Engineer: The target is a DUF2789 domain-containing protein from Pseudomonadota: MMIDGERNINMLFEQMGMDSDDASIEAFIQNHQLPQSVELSDAPFWSDSQRKFLKDEYHADAGWIEIIDELNTLLHKDAMDAQKLTK

The starting minibinder has 84 residues: SPVLTEEEVKELLKVLKKLIKMQQKGKIAEVGIFNNIKLFLEERGYKINKEGERILRRALRKALKYNDPETHKEFIEQAKRVVQ

Modelled complex:
């Protein structure tokens, strides 16, 4: 049963055709870190359909905006941590 | 309750304008700007929950899109609202 409007990152990965268990998501995040100059939807590792989904759903009124923002934050964690260490 | 000081408000506005200049030069994306804003707040002992992040990120998007005093002021007002 799905609670309407209650989406999570596992559902996002499933919708994008990726392994969606917690371990697979954690591994993806660790292996696909982005520099601060690269937006999530511009990352080179997306397929054309994945990139289109991210861009389309981000501009829609559907409930994916906050989940996509969360993934975007997670994919920049290493760059953020490095900035904290160096100032 | 924690409240951004007048000095911190002035500093945050200056940081926002610097980051916008960096974005115009292609050196930082919107996500990087938001991460720097979060760092600014965290360094000063403030916390933002998930709802606050959502609110602040939406205000940031408007400030970057329009880049005018009104949206910059609105961004500051939302930062004041969401810090804990």
């Amino acid at each position: 049963m799905m609670i309407d409007g209650e989406r999570n990152i596992n559902m996002l990965f499933e919708q994008m055709g990726m392994d969606s268990d917690d371990a697979s998501i954690e591994a993806f995040i660790q292996n696909h870190q982005l520099p601060q100059s690269v937006e999530l939807s511009d990352a080179p590792f997306w397929s054309d359909s994945q990139r289109k989904f991210l861009k389309d759903e981000y501009h829609a009124d559907a409930g994916w905006i906050e989940i996509i923002d969360e993934l975007n934050t997670l994919l920049h964690k290493d760059a953020m941590d490095a900035q904290k260490l160096t100032k | 309750s924690p409240v951004l000081t007048e000095e911190e408000v002035k500093e945050l506005l200056k940081v926002l304008k610097k980051l916008i200049k960096m974005q115009q030069k292609g050196k930082i994306a919107e996500v990087g700007i938001f991460n720097n804003i979060k760092l600014f707040l965290e360094e000063r002992g403030y916390k933002i929950n998930k709802e606050g992040e959502r609110i602040l990120r939406r205000a940031l998007r408007k400030a970057l899109k329009y880049n005018d005093p009104e949206t910059h002021k609105e961004f500051i007002e939302q930062a004041k609202r969401v810090v804990q």

Where do they meet?

Analyst: A binder loop and the start of helix 2 lie against the target loop from Gln36 to Glu39. Helix 2 also meets the target's helical Asn72, His76, Met80 and Gln83, while arginines on binder helix 3 face target Tyr58, Glu66 and Asp69. Every structure and outcome here is a computed prediction, not a laboratory measurement.

Engineer: What's the verdict on the binder edits Val31→Tyr and Arg61→Tyr together?

Analyst: Val31, in helix 2, touches target Glu39, Asn72 and His76; Arg61, in helix 3, hydrogen-bonds to target Tyr58. Unfavourable, with weaker predicted binding. The variant has no reliable placement, and neither edit can be blamed alone.

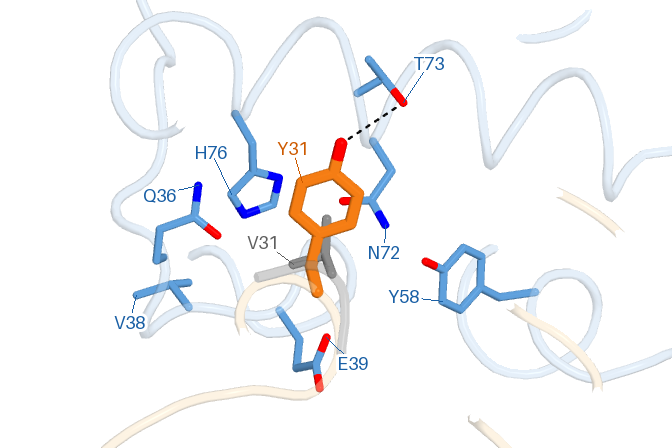
Val31→Tyr, with the old side chain gray, the new one orange, and target residues including Glu39, Asn72 and His76 blue. In every panel, a dashed line is a polar contact in that particular model; some don't hold up in repeat predictions, and the text doesn't count them.

Engineer: Before I order Glu30→Met, does it hurt predicted binding?

Analyst: Glu30 opens helix 2, its backbone hydrogen-bonded to target Glu39. No, it's predicted to help, so this becomes the parent sequence, the baseline for further edits. Met30 keeps that bond and rests against target Tyr58. The binder shifts, linking its Gln23 to target Glu39 and its Arg58 to target Asp61, while Val31 trades target Glu39 for Met80. Removing negative charge near an acidic surface probably helps.

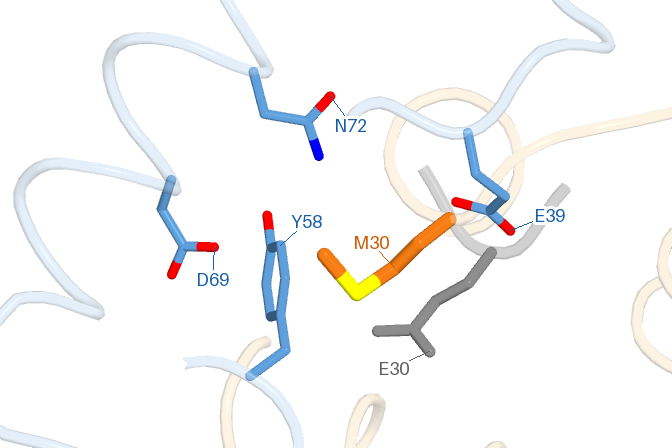
Glu30→Met beside target Glu39 and Tyr58.

Engineer: What does Arg57→Lys do to affinity?

Analyst: Arg57, in helix 3, leans on target Asp69. Nothing meaningful; modelled affinity holds steady, and the parent sequence stays. Lysine only grazes target Asp69 and Thr73, but keeping the charge may suffice.

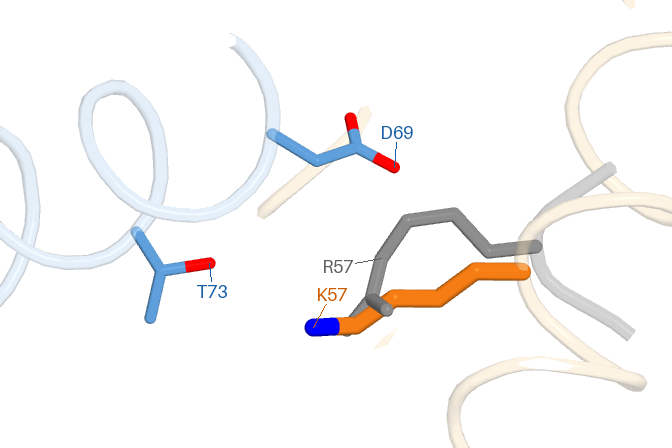
Arg57→Lys near target Asp69 and Thr73.

Engineer: Would you expect Ile28→His to loosen the binder's hold?

Analyst: Ile28, in the loop, sits against target Gln36. Yes, the predicted hold loosens greatly. No dependable arrangement emerges; perhaps the loop needs isoleucine's hydrophobic shape.

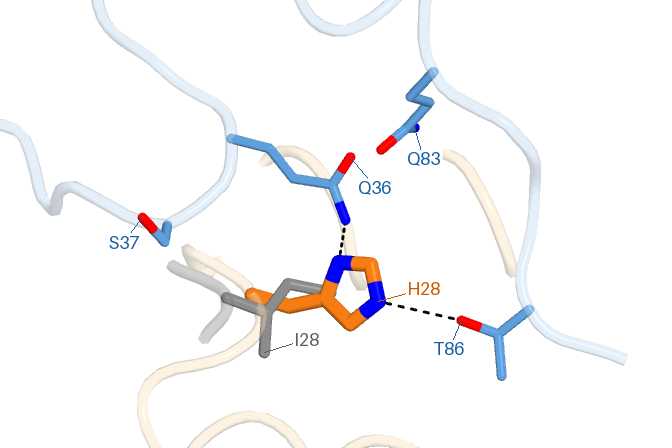
Ile28→His with target Gln36, Ser37 and Gln83.

Engineer: What do Ala29→Ser and Asn35→Gln together do to affinity?

Analyst: Ala29, in the loop, pairs backbone to backbone with target Gln36; Asn35, in helix 2, contacts target Met80 and Gln83. They raise predicted affinity, and both carry forward. Ser29 adds a hydrogen bond to target Gln36's backbone, while Gln35 keeps Met80 but loses the bond to Gln83. The new hydroxyl could explain the gain, though neither edit is isolated.

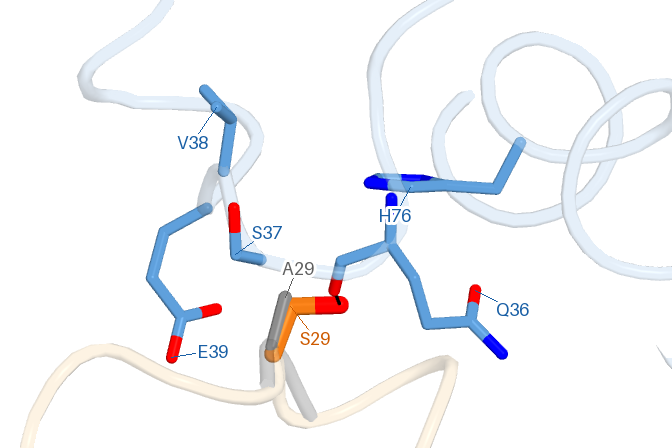
Ala29→Ser beside target Gln36, Glu39 and His76.

Engineer: Classify Arg61→Asn as affinity-enhancing, affinity-reducing or neutral.

Analyst: Arg61 now lies against target Tyr58 and Ile65 and forms salt bridges with Asp61 and Asp69. Strongly affinity-reducing, by prediction. The variant can't be placed with confidence; short, neutral asparagine presumably lacks the reach and charge for those acids.

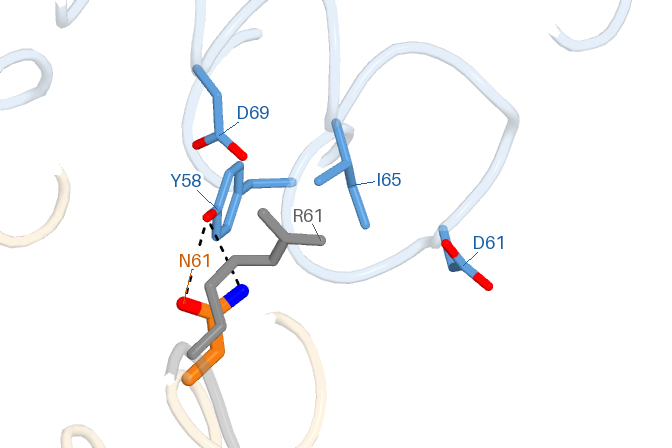
Arg61→Asn among target Tyr58, Asp61, Ile65 and Asp69.

Engineer: What's the verdict on Lys27→Arg?

Analyst: Lys27, in the loop, just brushes target Ser37. Neutral. Predicted binding is unchanged, so lysine stays. Arginine is equally peripheral, which probably explains the tolerance.

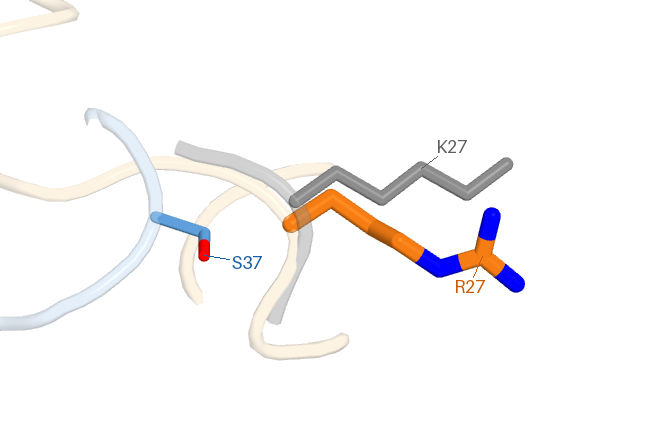
Lys27→Arg near target Ser37.

Engineer: Before Gln23→Arg goes on the order sheet, does it hurt?

Analyst: Gln23, in helix 1, hydrogen-bonds to target Glu39. No, it helps computed binding and joins the parent sequence. Arginine turns that contact into a salt bridge, likely a better match for the carboxylate.

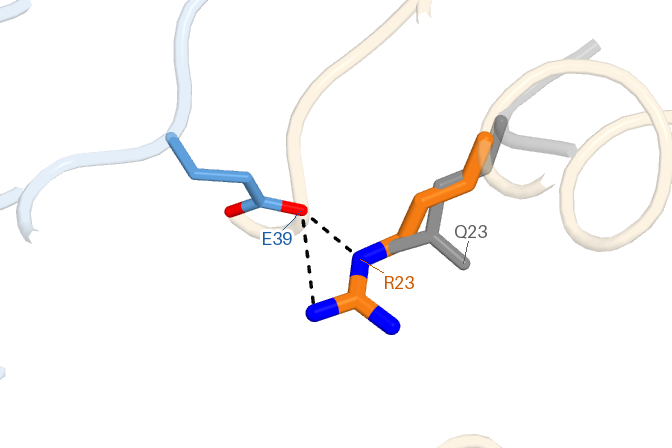
Gln23→Arg facing target Glu39.

Engineer: What does Arg54→His do to affinity?

Analyst: Arg54, in helix 3, only skims target Glu66 at this stage. The edit lowers predicted affinity. Histidine skims it too, so contacts don't explain the drop, though lost charge attraction might.

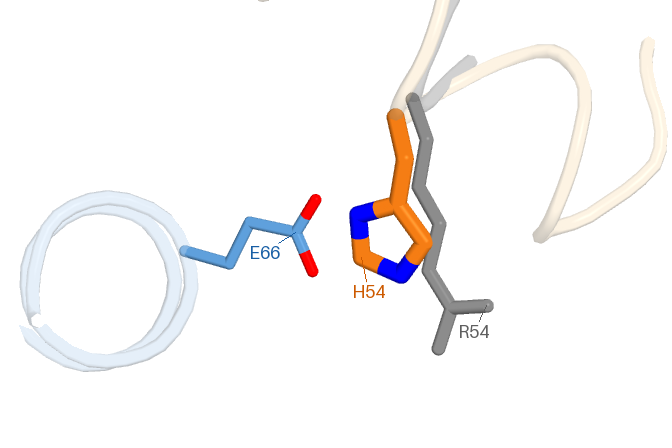
Arg54→His near target Glu66.

Engineer: Would you expect Val31→Tyr with Gly32→Lys to loosen the hold?

Analyst: Val31 nestles against target Asn72, His76 and Met80; its helix neighbour Gly32 hardly reaches target Gln36. Yes, the modelled hold loosens sharply. No trustworthy pose results. Tyrosine may crowd the target helix, but lysine's share is unknown.

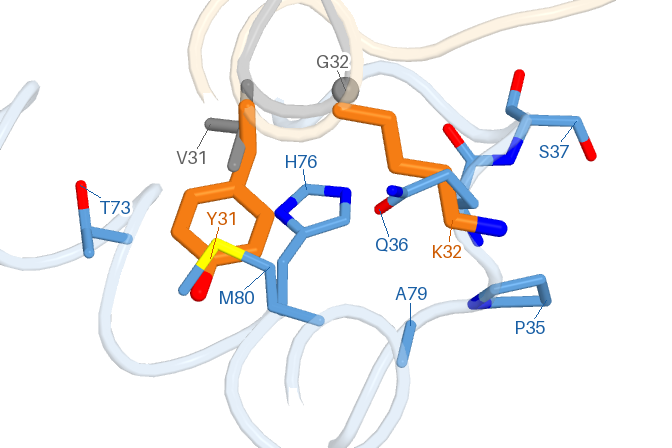
Val31→Tyr and Gly32→Lys laid onto the earlier pose, near target Gln36, His76 and Met80.

Engineer: A basic question: what does Asn36→Lys do to affinity?

Analyst: Binder Asn36, in helix 2, hydrogen-bonds to target Gln83. The edit reduces expected affinity. Lysine makes only glancing contact with target Gln36 and Gln83, so the lost bond is the likely cost.

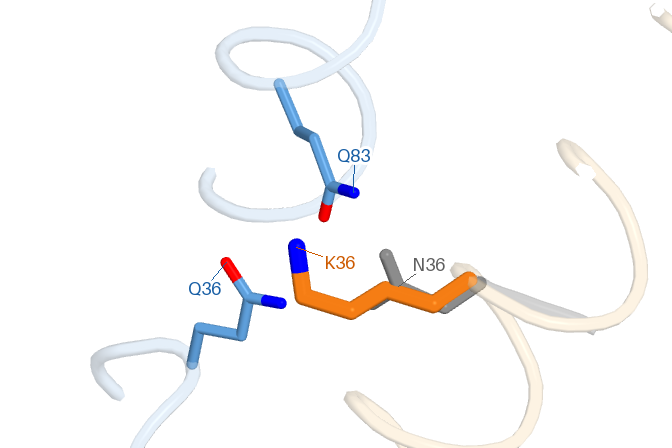
Asn36→Lys beside target Gln36 and Gln83.

Engineer: How would you classify Ile28→Val?

Analyst: Ile28 now only grazes target Gln36, Ser37 and Glu39. Affinity-reducing, in the prediction. Valine grazes the same residues, leaving the loss unexplained by contacts. Along with the histidine variant, it suggests isoleucine supports the loop's shape.

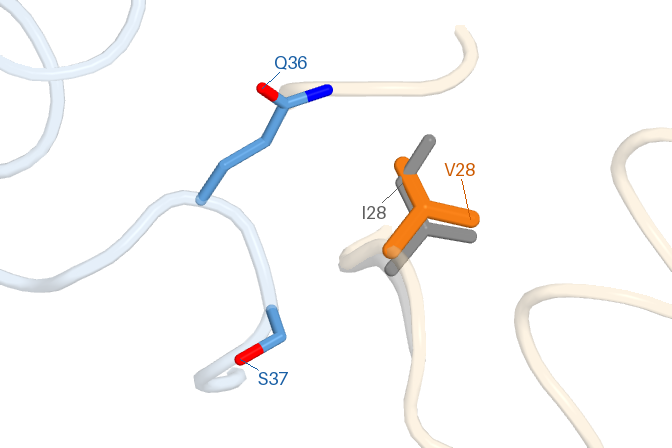
Ile28→Val near target Gln36 and Ser37.

Engineer: What's the verdict on Gln35→Met with Asn36→Lys?

Analyst: Gln35 rests on target Met80, and Asn36 bonds to target Gln83. Very unfavourable, with much weaker predicted binding. Met35 touches both of those target residues, but Lys36 again loses the hydrogen bond. Lysine alone costs less, so methionine apparently adds harm in this pairing.

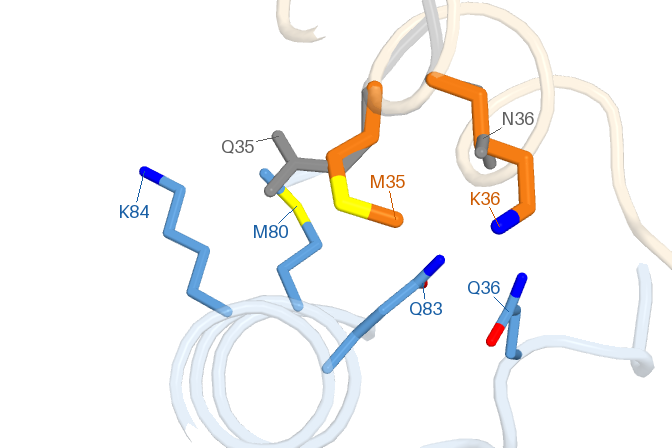
Gln35→Met and Asn36→Lys with target Met80 and Gln83.

Engineer: Before I order Val31→Pro, does it hurt?

Analyst: Val31 still sits against target Asn72, His76 and Met80. No, predicted binding improves, and proline is kept. It holds those contacts and adds target Thr73, although binder Met30 leaves target Tyr58. Proline often suits a helix's first turn, and its compact ring may fit this surface snugly.

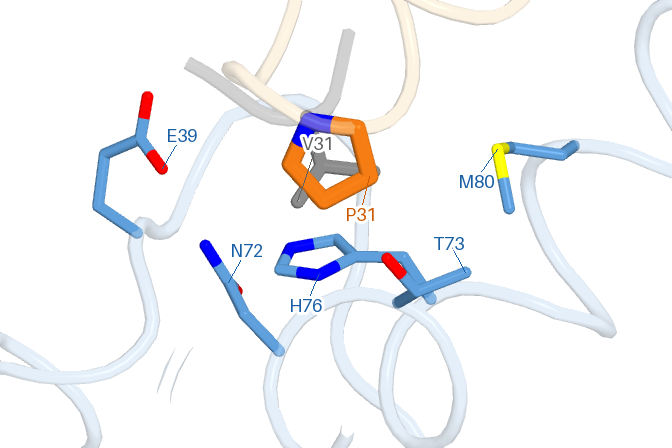
Val31→Pro against target Asn72, Thr73, His76 and Met80.

Engineer: What does Gly32→Met do to affinity?

Analyst: Gly32 scarcely contacts target Gln36 and Met80. The edit raises computed affinity and enters the parent sequence. Methionine spreads across target Gln36, His76, Ala79, Met80 and Gln83, probably filling space that glycine leaves empty. Binder Ser29 also gains a hydrogen bond to target His76.

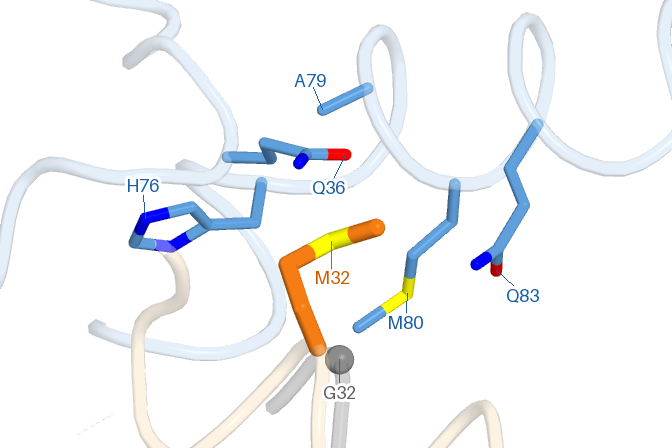
Gly32→Met among target Gln36, His76, Ala79, Met80 and Gln83.

Engineer: Would you expect Ser29→Asn with Pro31→Arg to loosen the hold?

Analyst: Ser29 hydrogen-bonds to target Gln36 and His76; Pro31 meets target Asn72, Thr73 and His76. Yes, it's predicted to loosen severely. The binder's placement becomes uncertain. Both replacements may be too large, though their effects can't be separated.

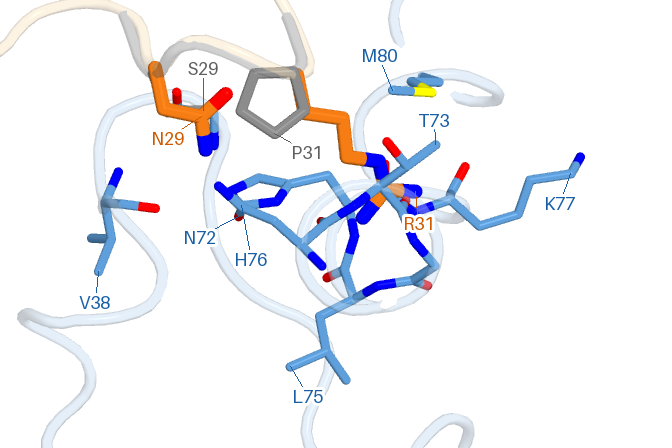
Ser29→Asn and Pro31→Arg laid onto the earlier pose, near target Gln36, Asn72 and His76.

Engineer: And what does Pro31→Phe alone do to affinity?

Analyst: Pro31 has those same partners on the target helix. The edit greatly reduces modelled affinity. Phenylalanine keeps them, but binder Ser29, Met32 and Arg57 lose target His76, Gln83 and Asp69, respectively. The bulky ring probably displaces the binder, at a cost that a new salt bridge from binder Lys50 to target Glu66 doesn't offset.

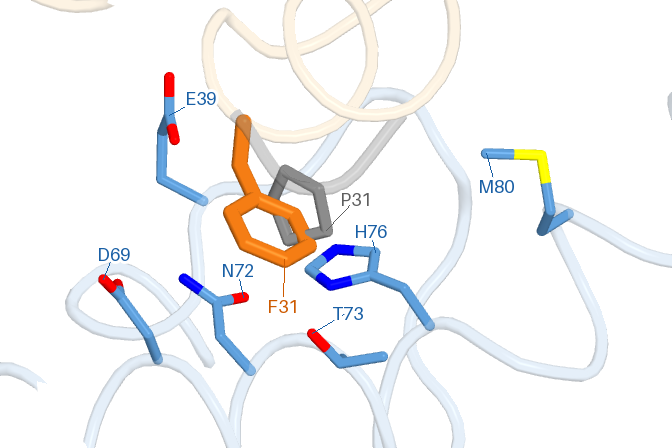
Pro31→Phe against target Asn72, Thr73 and His76.

Engineer: Classify the variant combining Arg23→Trp and Arg61→His.

Analyst: Arg23 forms a salt bridge with target Glu39, as Arg61 does with target Asp61 and Asp69. Predicted to be affinity-reducing. Trp23 hydrogen-bonds to Glu39, and His61 retains only target Tyr58. Lost charge pairing is the likely cause, with each edit's share unresolved.

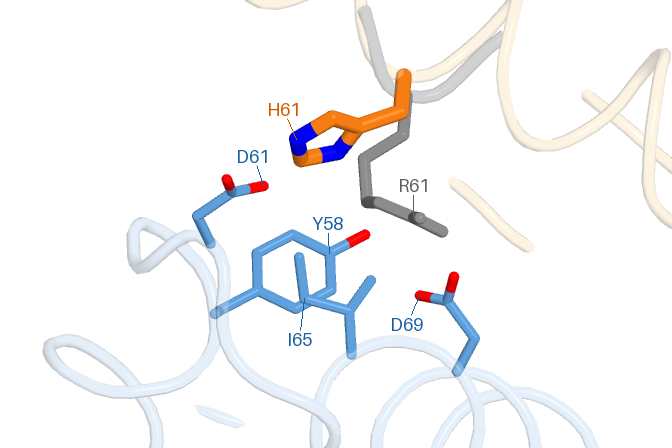
Arg61→His among target Tyr58, Asp61, Ile65 and Asp69.

Engineer: What's the verdict on Ser29→Tyr?

Analyst: Ser29 bonds to target Gln36 and His76 and touches Glu39. Strongly unfavourable, with far weaker predicted binding. Tyrosine lies along target Ser37, Val38 and Glu39 without those bonds, and binder Arg23 and Met30 lose their links to Glu39. Its bulk probably disrupts the pairing of the loops.

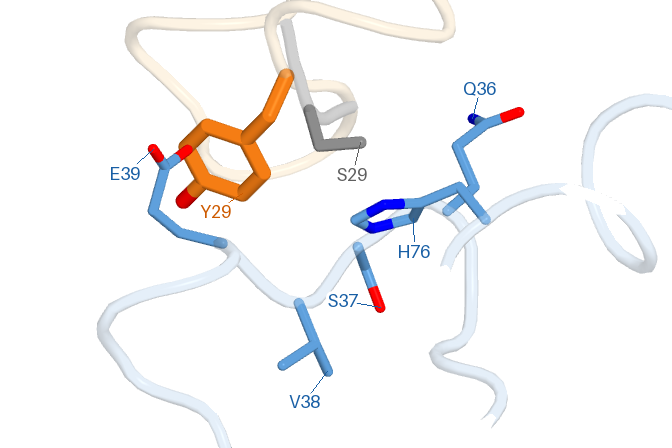
Ser29→Tyr beside target Gln36 through Glu39 and His76.

Engineer: Which design comes out best overall?

Analyst: The one carrying Gln23→Arg, Ala29→Ser, Glu30→Met, Val31→Pro, Gly32→Met and Asn35→Gln. It has a confidently modelled interface and far better predicted binding than the start: SPVLTEEEVKELLKVLKKLIKMRQKGKISMPMIFQNIKLFLEERGYKINKEGERILRRALRKALKYNDPETHKEFIEQAKRVVQ

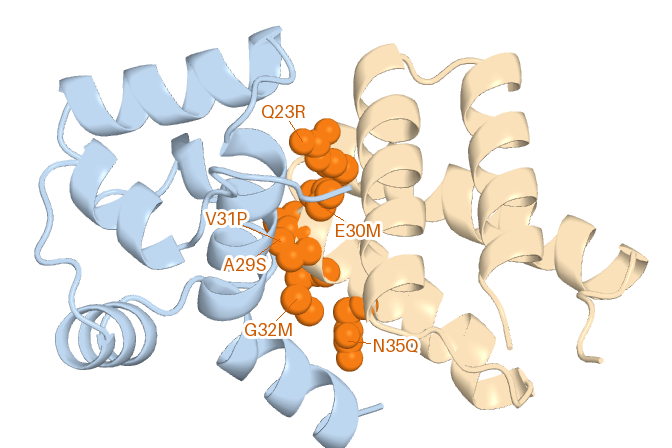
The final complex, with the target pale blue, the binder pale orange and side chains differing from the start as orange spheres.

Engineer: So what does this target want from a binder?

Analyst: The predictions favour a compact centre: Ser29 bonding to target Gln36 and His76, Pro31 against the target helix, and flexible, hydrophobic Met32 reaching target Ala79 and Met80. Nearby, they prefer isoleucine at binder position 28, methionine over glutamate at 30, and Asn36 bonded to target Gln83. They also favour positive charge opposite the target's acids, with binder Arg23 facing Glu39, Arg54 facing Glu66, and Arg61 facing Asp61 and Asp69. Binder positions 27 and 57 accept lysine or arginine. The predictions argue against bulky side chains at 29 or 31, lysine at 36, and giving up arginine at 54 or 61.